Fitting an antibody to an S1 motif domain

The surface this antibody covers, on an S1 motif domain-containing protein from Actinomycetes, spans strands, loops and short helices. It mixes exposed aromatic and aliphatic side chains with acidic patches and a lysine-bearing loop.

Target sequence: MGSLVVGRVVAIFNWGVIVDIGLSKVGLIDALYVDDEDKYEPGAEVAAYLESLDSMKDKYILRPPHQTSLAERLRNKGYDV

Starting antibody variable domains: VH: QVQLQQPGAELVKPGASVKLSCKASGYTFILYSINWVKQRPGQGLEWIGNIFSFNGRTNYNERFKSKATLTVDTSSSTAYMQLSSLTSDDSAVYYCARDMRGEGGFDYWGQGTLVTVSA VL: EIVMTQAAPSVPVTPGESVSISCRSSKSLQIIDGVSYLYWFLQRPGQSPQLLIYRNTNRASGVPDRFSGSGSGTAFTLRISRVEAEDVGVYYCLQELELPATFGAGTKLELK

Predicted structure:
Amino acid sequence: MGSLVVGRVVAIFNWGVIVDIGLSKVGLIDALYVDDEDKYEPGAEVAAYLESLDSMKDKYILRPPHQTSLAERLRNKGYDV
Amino acid sequence: QVQLQQPGAELVKPGASVKLSCKASGYTFILYSINWVKQRPGQGLEWIGNIFSFNGRTNYNERFKSKATLTVDTSSSTAYMQLSSLTSDDSAVYYCARDMRGEGGFDYWGQGTLVTVSA
Amino acid sequence: EIVMTQAAPSVPVTPGESVSISCRSSKSLQIIDGVSYLYWFLQRPGQSPQLLIYRNTNRASGVPDRFSGSGSGTAFTLRISRVEAEDVGVYYCLQELELPATFGAGTKLELK
Repeated sequence: MGSLVVGRVVAIFNWGVIVDIGLSKVGLIDALYVDDEDKYEPGAEVAAYLESLDSMKDKYILRPPHQTSLAERLRNKGYDV
Repeated sequence: QVQLQQPGAELVKPGASVKLSCKASGYTFILYSINWVKQRPGQGLEWIGNIFSFNGRTNYNERFKSKATLTVDTSSSTAYMQLSSLTSDDSAVYYCARDMRGEGGFDYWGQGTLVTVSA
Repeated sequence: EIVMTQAAPSVPVTPGESVSISCRSSKSLQIIDGVSYLYWFLQRPGQSPQLLIYRNTNRASGVPDRFSGSGSGTAFTLRISRVEAEDVGVYYCLQELELPATFGAGTKLELK
């Protein structure tokens, strides 16, 4: 975990971007990592850090390399996490 | 207890605007998007658009792009939809609904606001 | 825009019977993980819609196990075993795979 992986965008939902990372499960870039300037398109190649496996969602959780951790992003918005 | 609180009714005149509220409680508001759904009396559900509370990013159904404007106020955990240039076709119940994070689907809904546009 | 079709506008039922409600999409809702991203809702008379099924086969919290979703790709079925009076209402399918998100027109479950 924490490894940089390269994958291909499969689907773009309101709640996140699904990425084929060549593993048994797909990756998810949570919508919390998607700002207005971030443009994702189906079929595009992306790199991301493999942060964890969310067993409830059955997906690998991915963080784009230009984004800080979700906890840090929430703290920057004034939330205790 | 997740709740989305909406006012029950709004009576408005043709050509006016109305701003509908959706106050969230029981969860961390900025982690989720809010979807808005229209339902005319006795009819089905129609997606208007959504707004992501974290950064205010929106997506609109093209049919509603010139009708609806979505905003959030994170300090009050409230989402808003403004409907402009109202006509009788806008008379409907308007729901707000939370998108289930990472899963999709609208897991919690407000009770809806009945908007009546009366000449 | 993905069109969601619920061919039956209503389905009559006697309490205790099992019923199936169909939904078809104009484009496959299945992606590379083998999961179809199809959602089912119930709207009881005078109430807001309630999520029943997410990602085709998963029951939402508090939903009885007599509700089950099946199908894949473009054809989906909601099955309700041993229908109860509280199951009366309108059932909608939803897709969010492509914007705009779209609902089926609804299927009303009515007591005979």

Binder residues carry H: for the heavy chain or L: for the light chain, and target residues have no prefix. Numbering runs sequentially along each chain rather than following an antibody scheme. All structures and outcomes here are predictions from a structural model, untested by experiment. Each round makes one or more swaps in the best design so far and is compared with it.

1. Swapping L:leucine 97 to glycine lowers predicted affinity. In the third light-chain loop, the leucine rests against the ring of Phe13, which glycine hardly reaches. Losing that nonpolar cover is the likely cost, and the starting design stays.

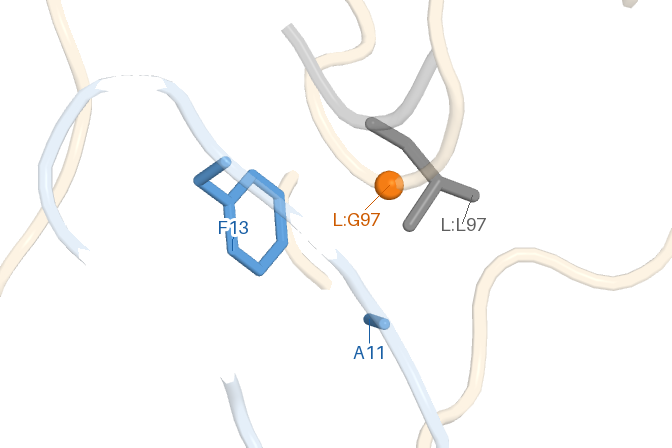
L:leucine 97 to glycine beside Ala11 and Phe13, with the old side chain gray, the new one orange and the target's residues blue. Here and below, any dashes link polar atoms that lie close in one sampled model; some don't hold up in repeat predictions, and the text doesn't count them.

2. With H:asparagine 35 to glutamate, predicted affinity is about the same. This first-loop position goes from grazing Asn14 to hydrogen bonding with it. Elsewhere, H:Glu103 leaves Lys57 and H:Arg101 comes near that lysine's like charge, perhaps cancelling the gain. The swap is not kept.

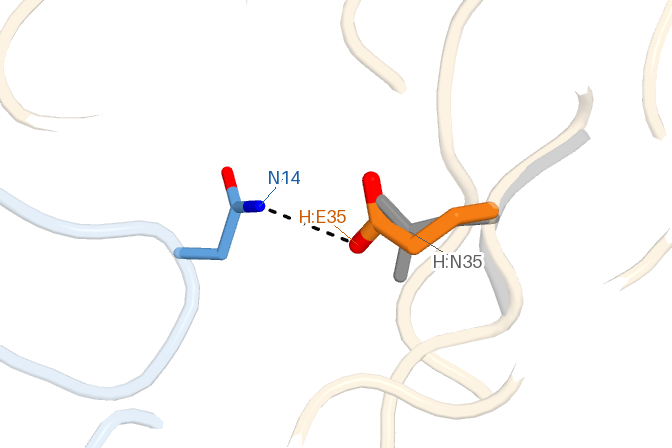
H:asparagine 35 to glutamate beside Asn14.

3. Together, H:leucine 31 to aspartate and H:arginine 101 to lysine are strongly disfavored by the calculation. Beforehand, the leucine sits against Leu32 and Leu74, and the arginine forms a salt bridge with Asp30. The variant cannot be placed on the target with confidence, so its contacts are unknown. A charge beside two leucines is a plausible problem, but either swap could be responsible.

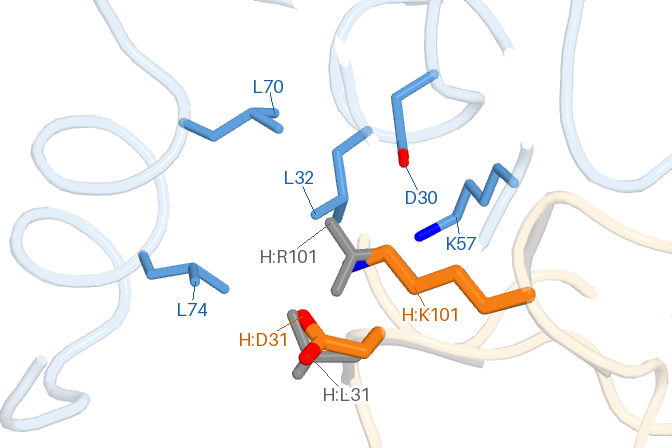
H:leucine 31 to aspartate and H:arginine 101 to lysine, with Asp30, Leu32, Lys57, Leu70 and Leu74.

4. Changing H:glycine 102 to glutamine gives a higher predicted affinity. Glycine, in the third heavy-chain loop, only skims Trp15, Leu28, Lys57 and Lys59. Glutamine lies against Leu28 and Lys57 and hydrogen bonds to Asp30. A long side chain with a polar tip seems to suit this partly greasy, partly charged space, and the variant becomes the best design so far.

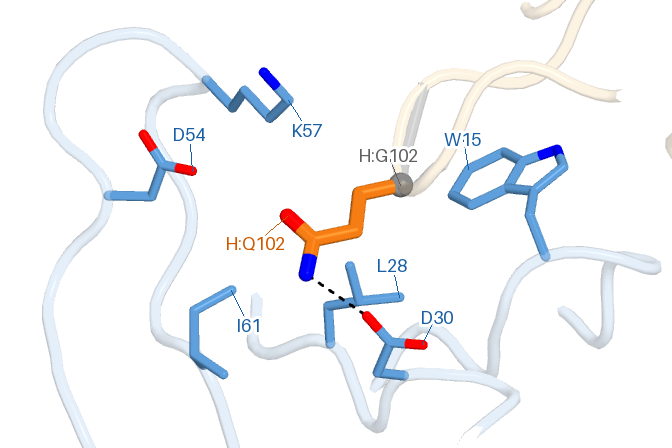
H:glycine 102 to glutamine among Trp15, Leu28, Asp30, Asp54, Lys57 and Ile61.

5. The combination of H:phenylalanine 52 to leucine, L:asparagine 58 to aspartate and L:alanine 60 to phenylalanine is expected to be a stronger binder. H:Leu52 meets Ala31 as the phenylalanine did, L:Asp58 just brushes Met56, and L:Phe60 has no lasting contact with the target. L:Ile32 gains contact with Val26, but these small shifts offer no clear explanation. All three swaps carry forward.

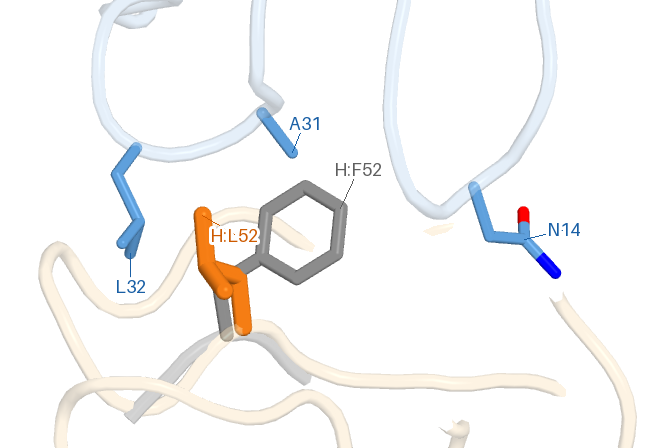
H:phenylalanine 52 to leucine near Asn14, Ala31 and Leu32.

6. Predicted affinity is much lower with H:leucine 31 to glycine, H:phenylalanine 54 to tyrosine and L:arginine 55 to tyrosine. Glycine gives up the packing against Leu74. H:Tyr54 keeps the ring's contacts with Leu32, Arg73 and Lys77 and adds a hydrogen bond to Arg73, while L:Tyr55 trades a salt bridge with Asp58 for a hydrogen bond to Lys59. The new bonds apparently cannot cover the losses, though no single swap can be blamed.

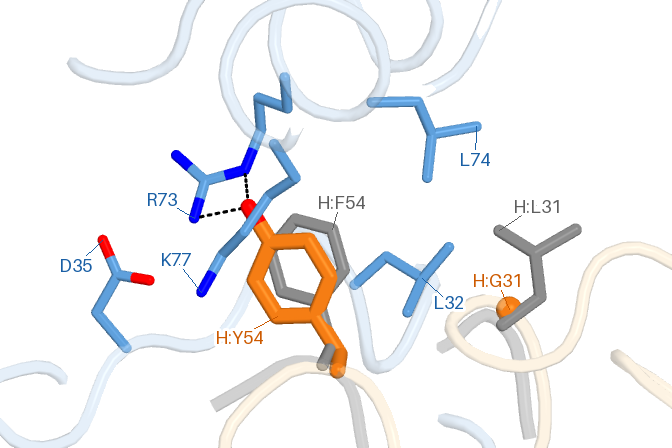
H:phenylalanine 54 to tyrosine and H:leucine 31 to glycine, with Leu32, Asp35, Arg73, Leu74 and Lys77.

7. The calculation disfavors H:arginine 57 to serine, L:isoleucine 31 to valine and L:leucine 97 to tyrosine as a set. Serine hydrogen bonds to Asp36 but loses the arginine's hold on Val34. Valine, one carbon shorter than isoleucine, no longer fits snugly against Val10 and Ile18, while tyrosine still covers Phe13. Either shortened side chain could account for the drop.

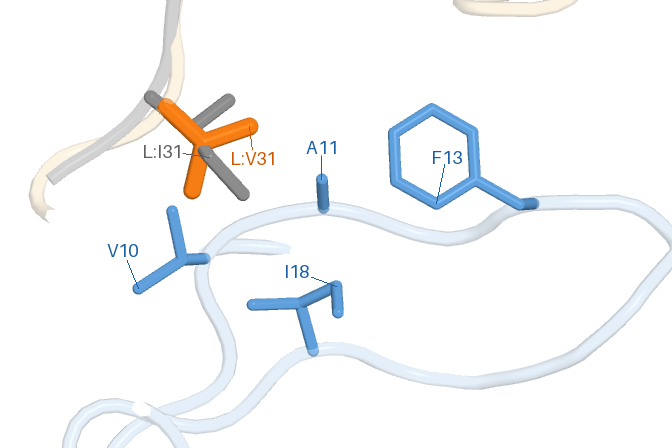
L:isoleucine 31 to valine near Val10, Ala11, Phe13 and Ile18.

8. Two reversions, H:leucine 52 to phenylalanine and H:glutamine 102 to glycine, yield what is expected to be a weaker binder. Phenylalanine keeps Ala31 and also touches Asn14. Glycine loses the packing on Leu28, the hydrogen bond to Asp30 and a backbone hydrogen bond to Lys59. This agrees with round 4, although the effect at H:52 cannot be separated out.

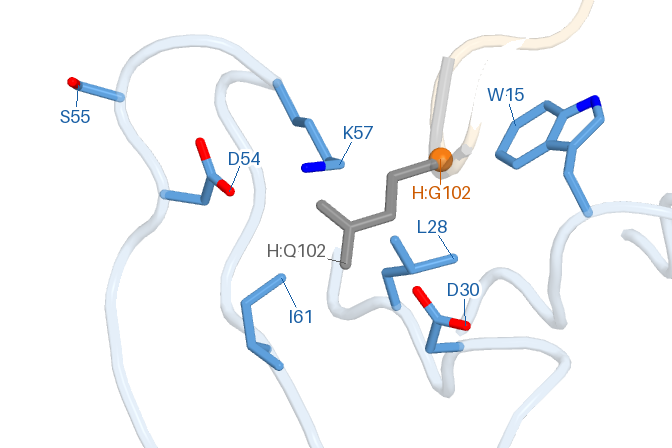
H:glutamine 102 to glycine among Trp15, Leu28, Asp30, Asp54, Ser55, Lys57 and Ile61.

9. On its own, H:glutamate 103 to aspartate lowers predicted affinity. Glutamate forms a salt bridge with Lys59, hydrogen bonds to Ser55 and leans on Met56, despite the like charges of Asp54 and Asp58 nearby. Aspartate pairs with both Lys57 and Lys59 but lets go of Ser55 and Met56. Reach may matter more here than an extra charge pair.

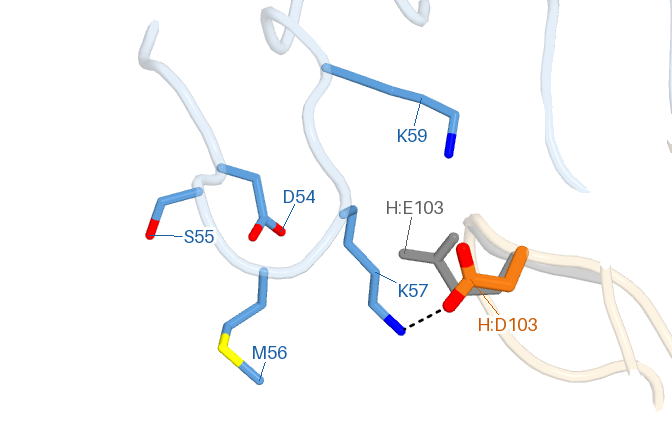
H:glutamate 103 to aspartate near Asp54, Ser55, Met56, Lys57 and Lys59.

10. Combining L:isoleucine 31 to alanine, L:arginine 55 to lysine and L:leucine 97 to aspartate makes predicted affinity far lower. Lysine preserves the salt bridge with Asp58. Alanine, however, falls away from Val10 and Ile18, aspartate scarcely meets Phe13, and neighboring L:Ile32 loses Asp20 and Val26. The light chain's loosened hold on this largely nonpolar face is the probable cause.

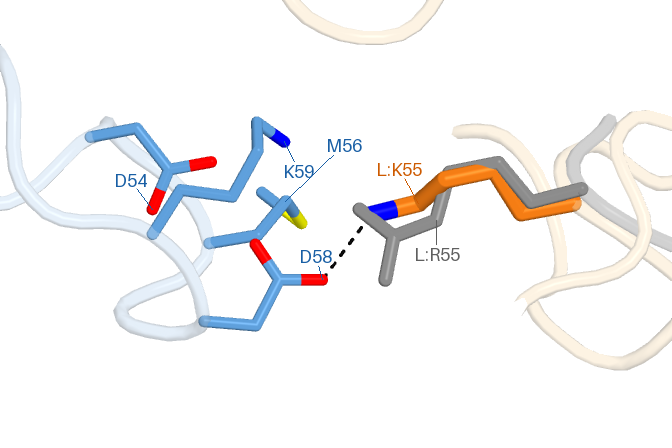
L:arginine 55 to lysine near Asp54, Met56, Asp58 and Lys59.

11. The single swap H:leucine 31 to phenylalanine is disfavored by the calculation. The ring keeps the contact with Leu74 and adds Leu32, while across the interface L:Ile32 slips off Val26. The local contacts do not explain the result, though a bulkier group might nudge the whole antibody.

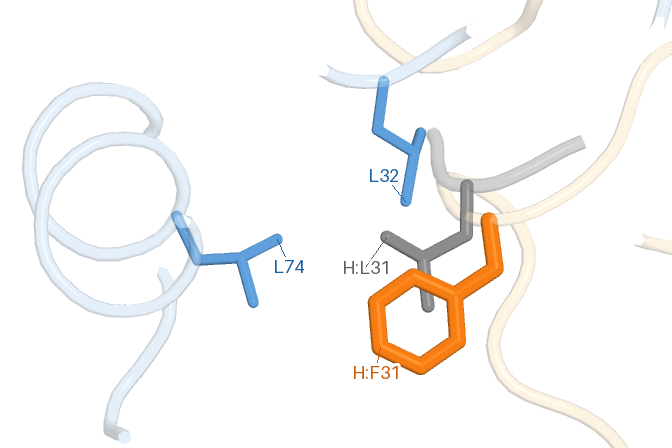
H:leucine 31 to phenylalanine against Leu32 and Leu74.

12. Pairing H:leucine 31 to alanine with H:glutamate 103 to aspartate gives a lower predicted affinity. Alanine is too short to do more than graze Leu32 and Leu74. Aspartate again exchanges Ser55 and Met56 for Lys57, and since it was disfavored alone in round 9, the alanine's share is uncertain.

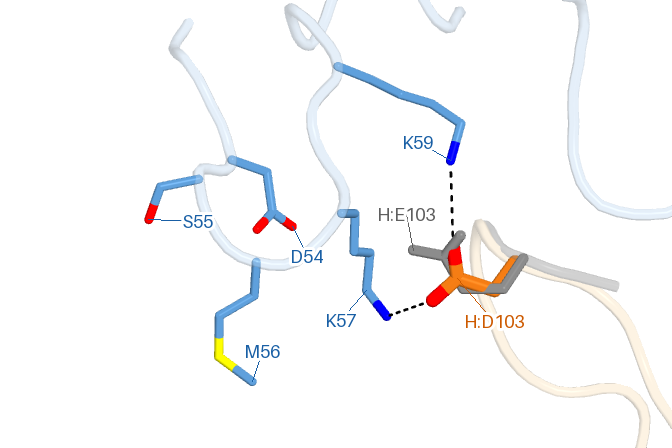
H:glutamate 103 to aspartate, with Asp54, Ser55, Met56, Lys57 and Lys59.

13. With H:aspartate 99 to glutamate and L:aspartate 33 to asparagine, predicted affinity is higher. The extra methylene takes H:99 from the fringe of Trp15 to lying against it, whereas L:Asn33 loosens the contact with Val26. Elsewhere, H:Arg57 gains a salt bridge with Asp36, L:Ile31 reaches Phe13, and H:Asn59 replaces H:Asn50 in hydrogen bonding to Asn14. This resettling may contribute, and the pair joins the best design so far.

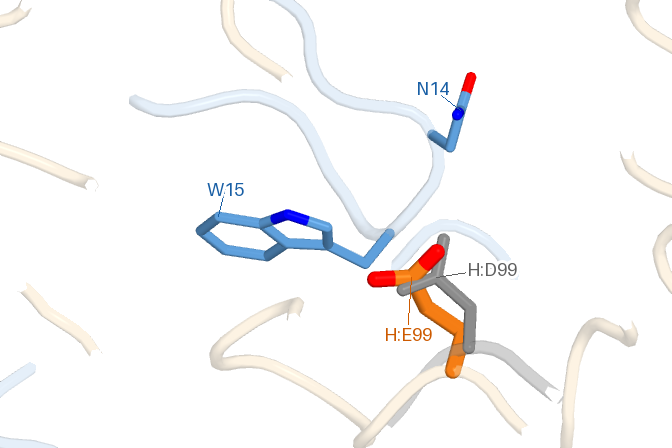
H:aspartate 99 to glutamate beside Asn14 and Trp15.

14. A weaker binder is expected from H:arginine 57 to lysine, H:glutamate 99 to leucine and L:tyrosine 37 to phenylalanine. H:Leu99 still meets Trp15, and L:Phe37 retains both Phe13 and Trp15. The clearest loss is at H:57, where arginine hydrogen bonds to the backbone of Val34 and Asp35 and pairs with Asp36. Lysine, lacking that broad guanidinium group, only brushes Asp36, making it a plausible but unproven cause.

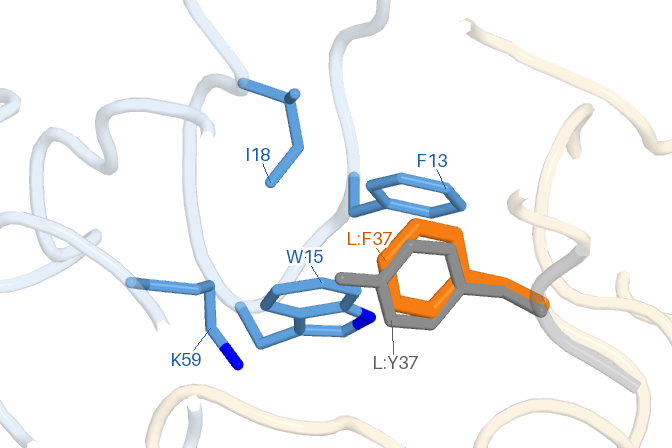
L:tyrosine 37 to phenylalanine near Phe13, Trp15, Ile18 and Lys59.

15. The set of H:leucine 31 to serine, H:arginine 57 to lysine and H:arginine 101 to threonine is disfavored by the calculation. Serine withdraws from Leu32 and Leu74, lysine again misses the arginine's bonds, and threonine drops the salt bridge with Asp30. Each swap gives something up, so the cost cannot be apportioned.

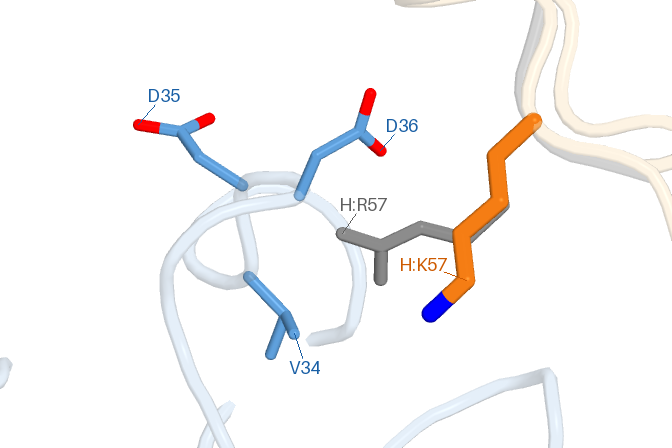
H:arginine 57 to lysine near Val34, Asp35 and Asp36.

16. Predicted affinity is essentially unchanged by H:threonine 28 to leucine plus L:isoleucine 32 to asparagine. Leucine settles against Tyr79, which threonine hardly reached. Asparagine contacts Val10 in place of Asp20 and Val26, and L:Ile31 loses Ala11 and Phe13. Gains and losses may balance, and neither swap is kept.

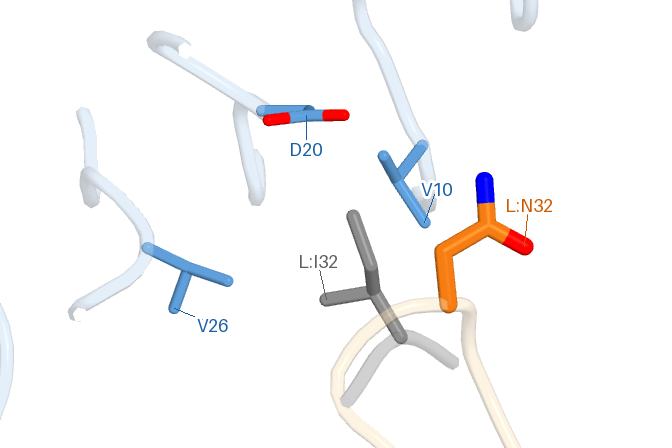
L:isoleucine 32 to asparagine near Val10, Asp20 and Val26.

17. Making H:arginine 57 to serine together with H:glutamate 103 to threonine lowers predicted affinity. Serine manages a hydrogen bond to Asp36 but no longer holds the backbone of Val34 and Asp35. Threonine stays against Lys57 without the salt bridge to Lys59. Short, neutral side chains appear to be poor substitutes at one or both sites.

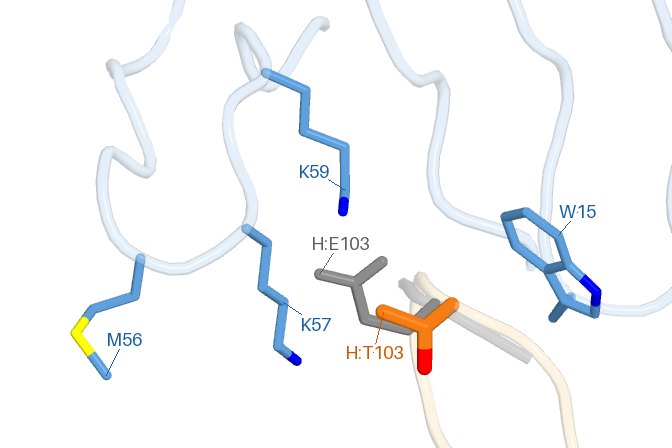
H:glutamate 103 to threonine near Trp15, Met56, Lys57 and Lys59.

18. Reverting L:asparagine 33 to aspartate leaves predicted affinity about level. Aspartate regains Val26, while contacts elsewhere shift both ways, including the loss of the salt bridge between H:Arg57 and Asp36. This suggests that H:Glu99 supplied most of the gain in round 13. The asparagine stays.

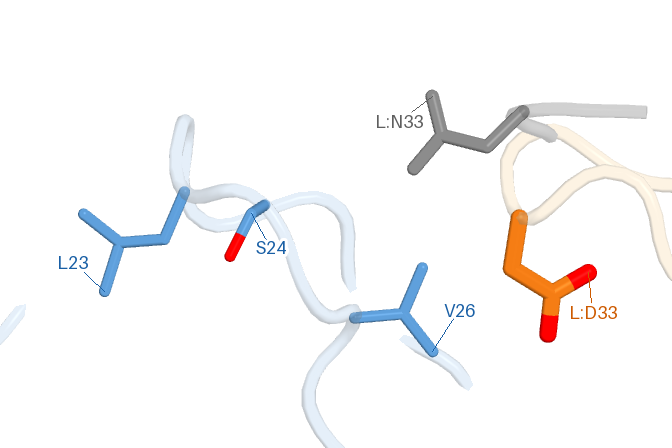
L:asparagine 33 to aspartate near Leu23, Ser24 and Val26.

The best design overall comes from round 13 and carries H:Leu52, H:Glu99, H:Gln102, L:Asn33, L:Asp58 and L:Phe60. It is expected to be a much stronger binder than the start, and its interface is modelled with confidence.

Final sequences: VH: QVQLQQPGAELVKPGASVKLSCKASGYTFILYSINWVKQRPGQGLEWIGNILSFNGRTNYNERFKSKATLTVDTSSSTAYMQLSSLTSDDSAVYYCAREMRQEGGFDYWGQGTLVTVSA VL: EIVMTQAAPSVPVTPGESVSISCRSSKSLQIINGVSYLYWFLQRPGQSPQLLIYRNTDRFSGVPDRFSGSGSGTAFTLRISRVEAEDVGVYYCLQELELPATFGAGTKLELK

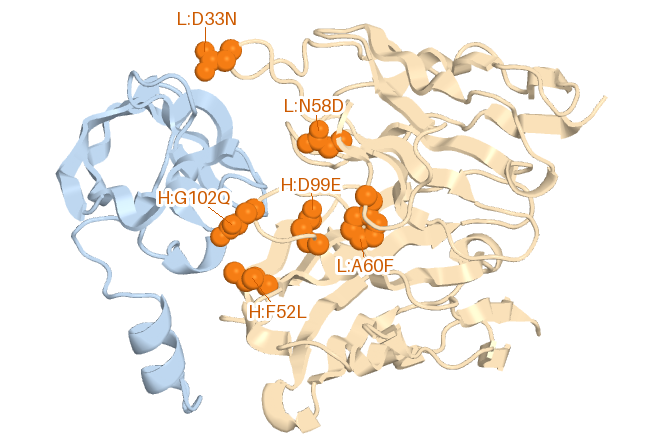
The final complex, with the target pale blue, the binder pale orange and side chains that differ from the start as orange spheres.

For this target, the predictions favor well-fitted hydrophobic cover on two patches. On the face around Phe13 and Trp15, that means leucine at L:97, isoleucine at L:31 and an aromatic ring at L:37. Over Leu32 and Leu74, it means leucine at H:31, with H:Phe54 alongside reaching Arg73 and Lys77.

Among the polar residues, the calculation favors length. Glutamine at H:102 has the clearest support, touching Leu28 while bonding to Asp30. Glutamate is preferred to aspartate at H:103 beside Lys59, and probably at H:99 against Trp15. Arginines at H:57 and H:101 meet Asp36 and Asp30, although their replacements were only tested alongside other swaps.

The predictions argue against small or charged side chains on the hydrophobic patches, a bulky ring at H:31, and shortening the long polar residues. An added hydrogen bond or salt bridge is not enough to expect tighter binding when an existing contact is lost in exchange.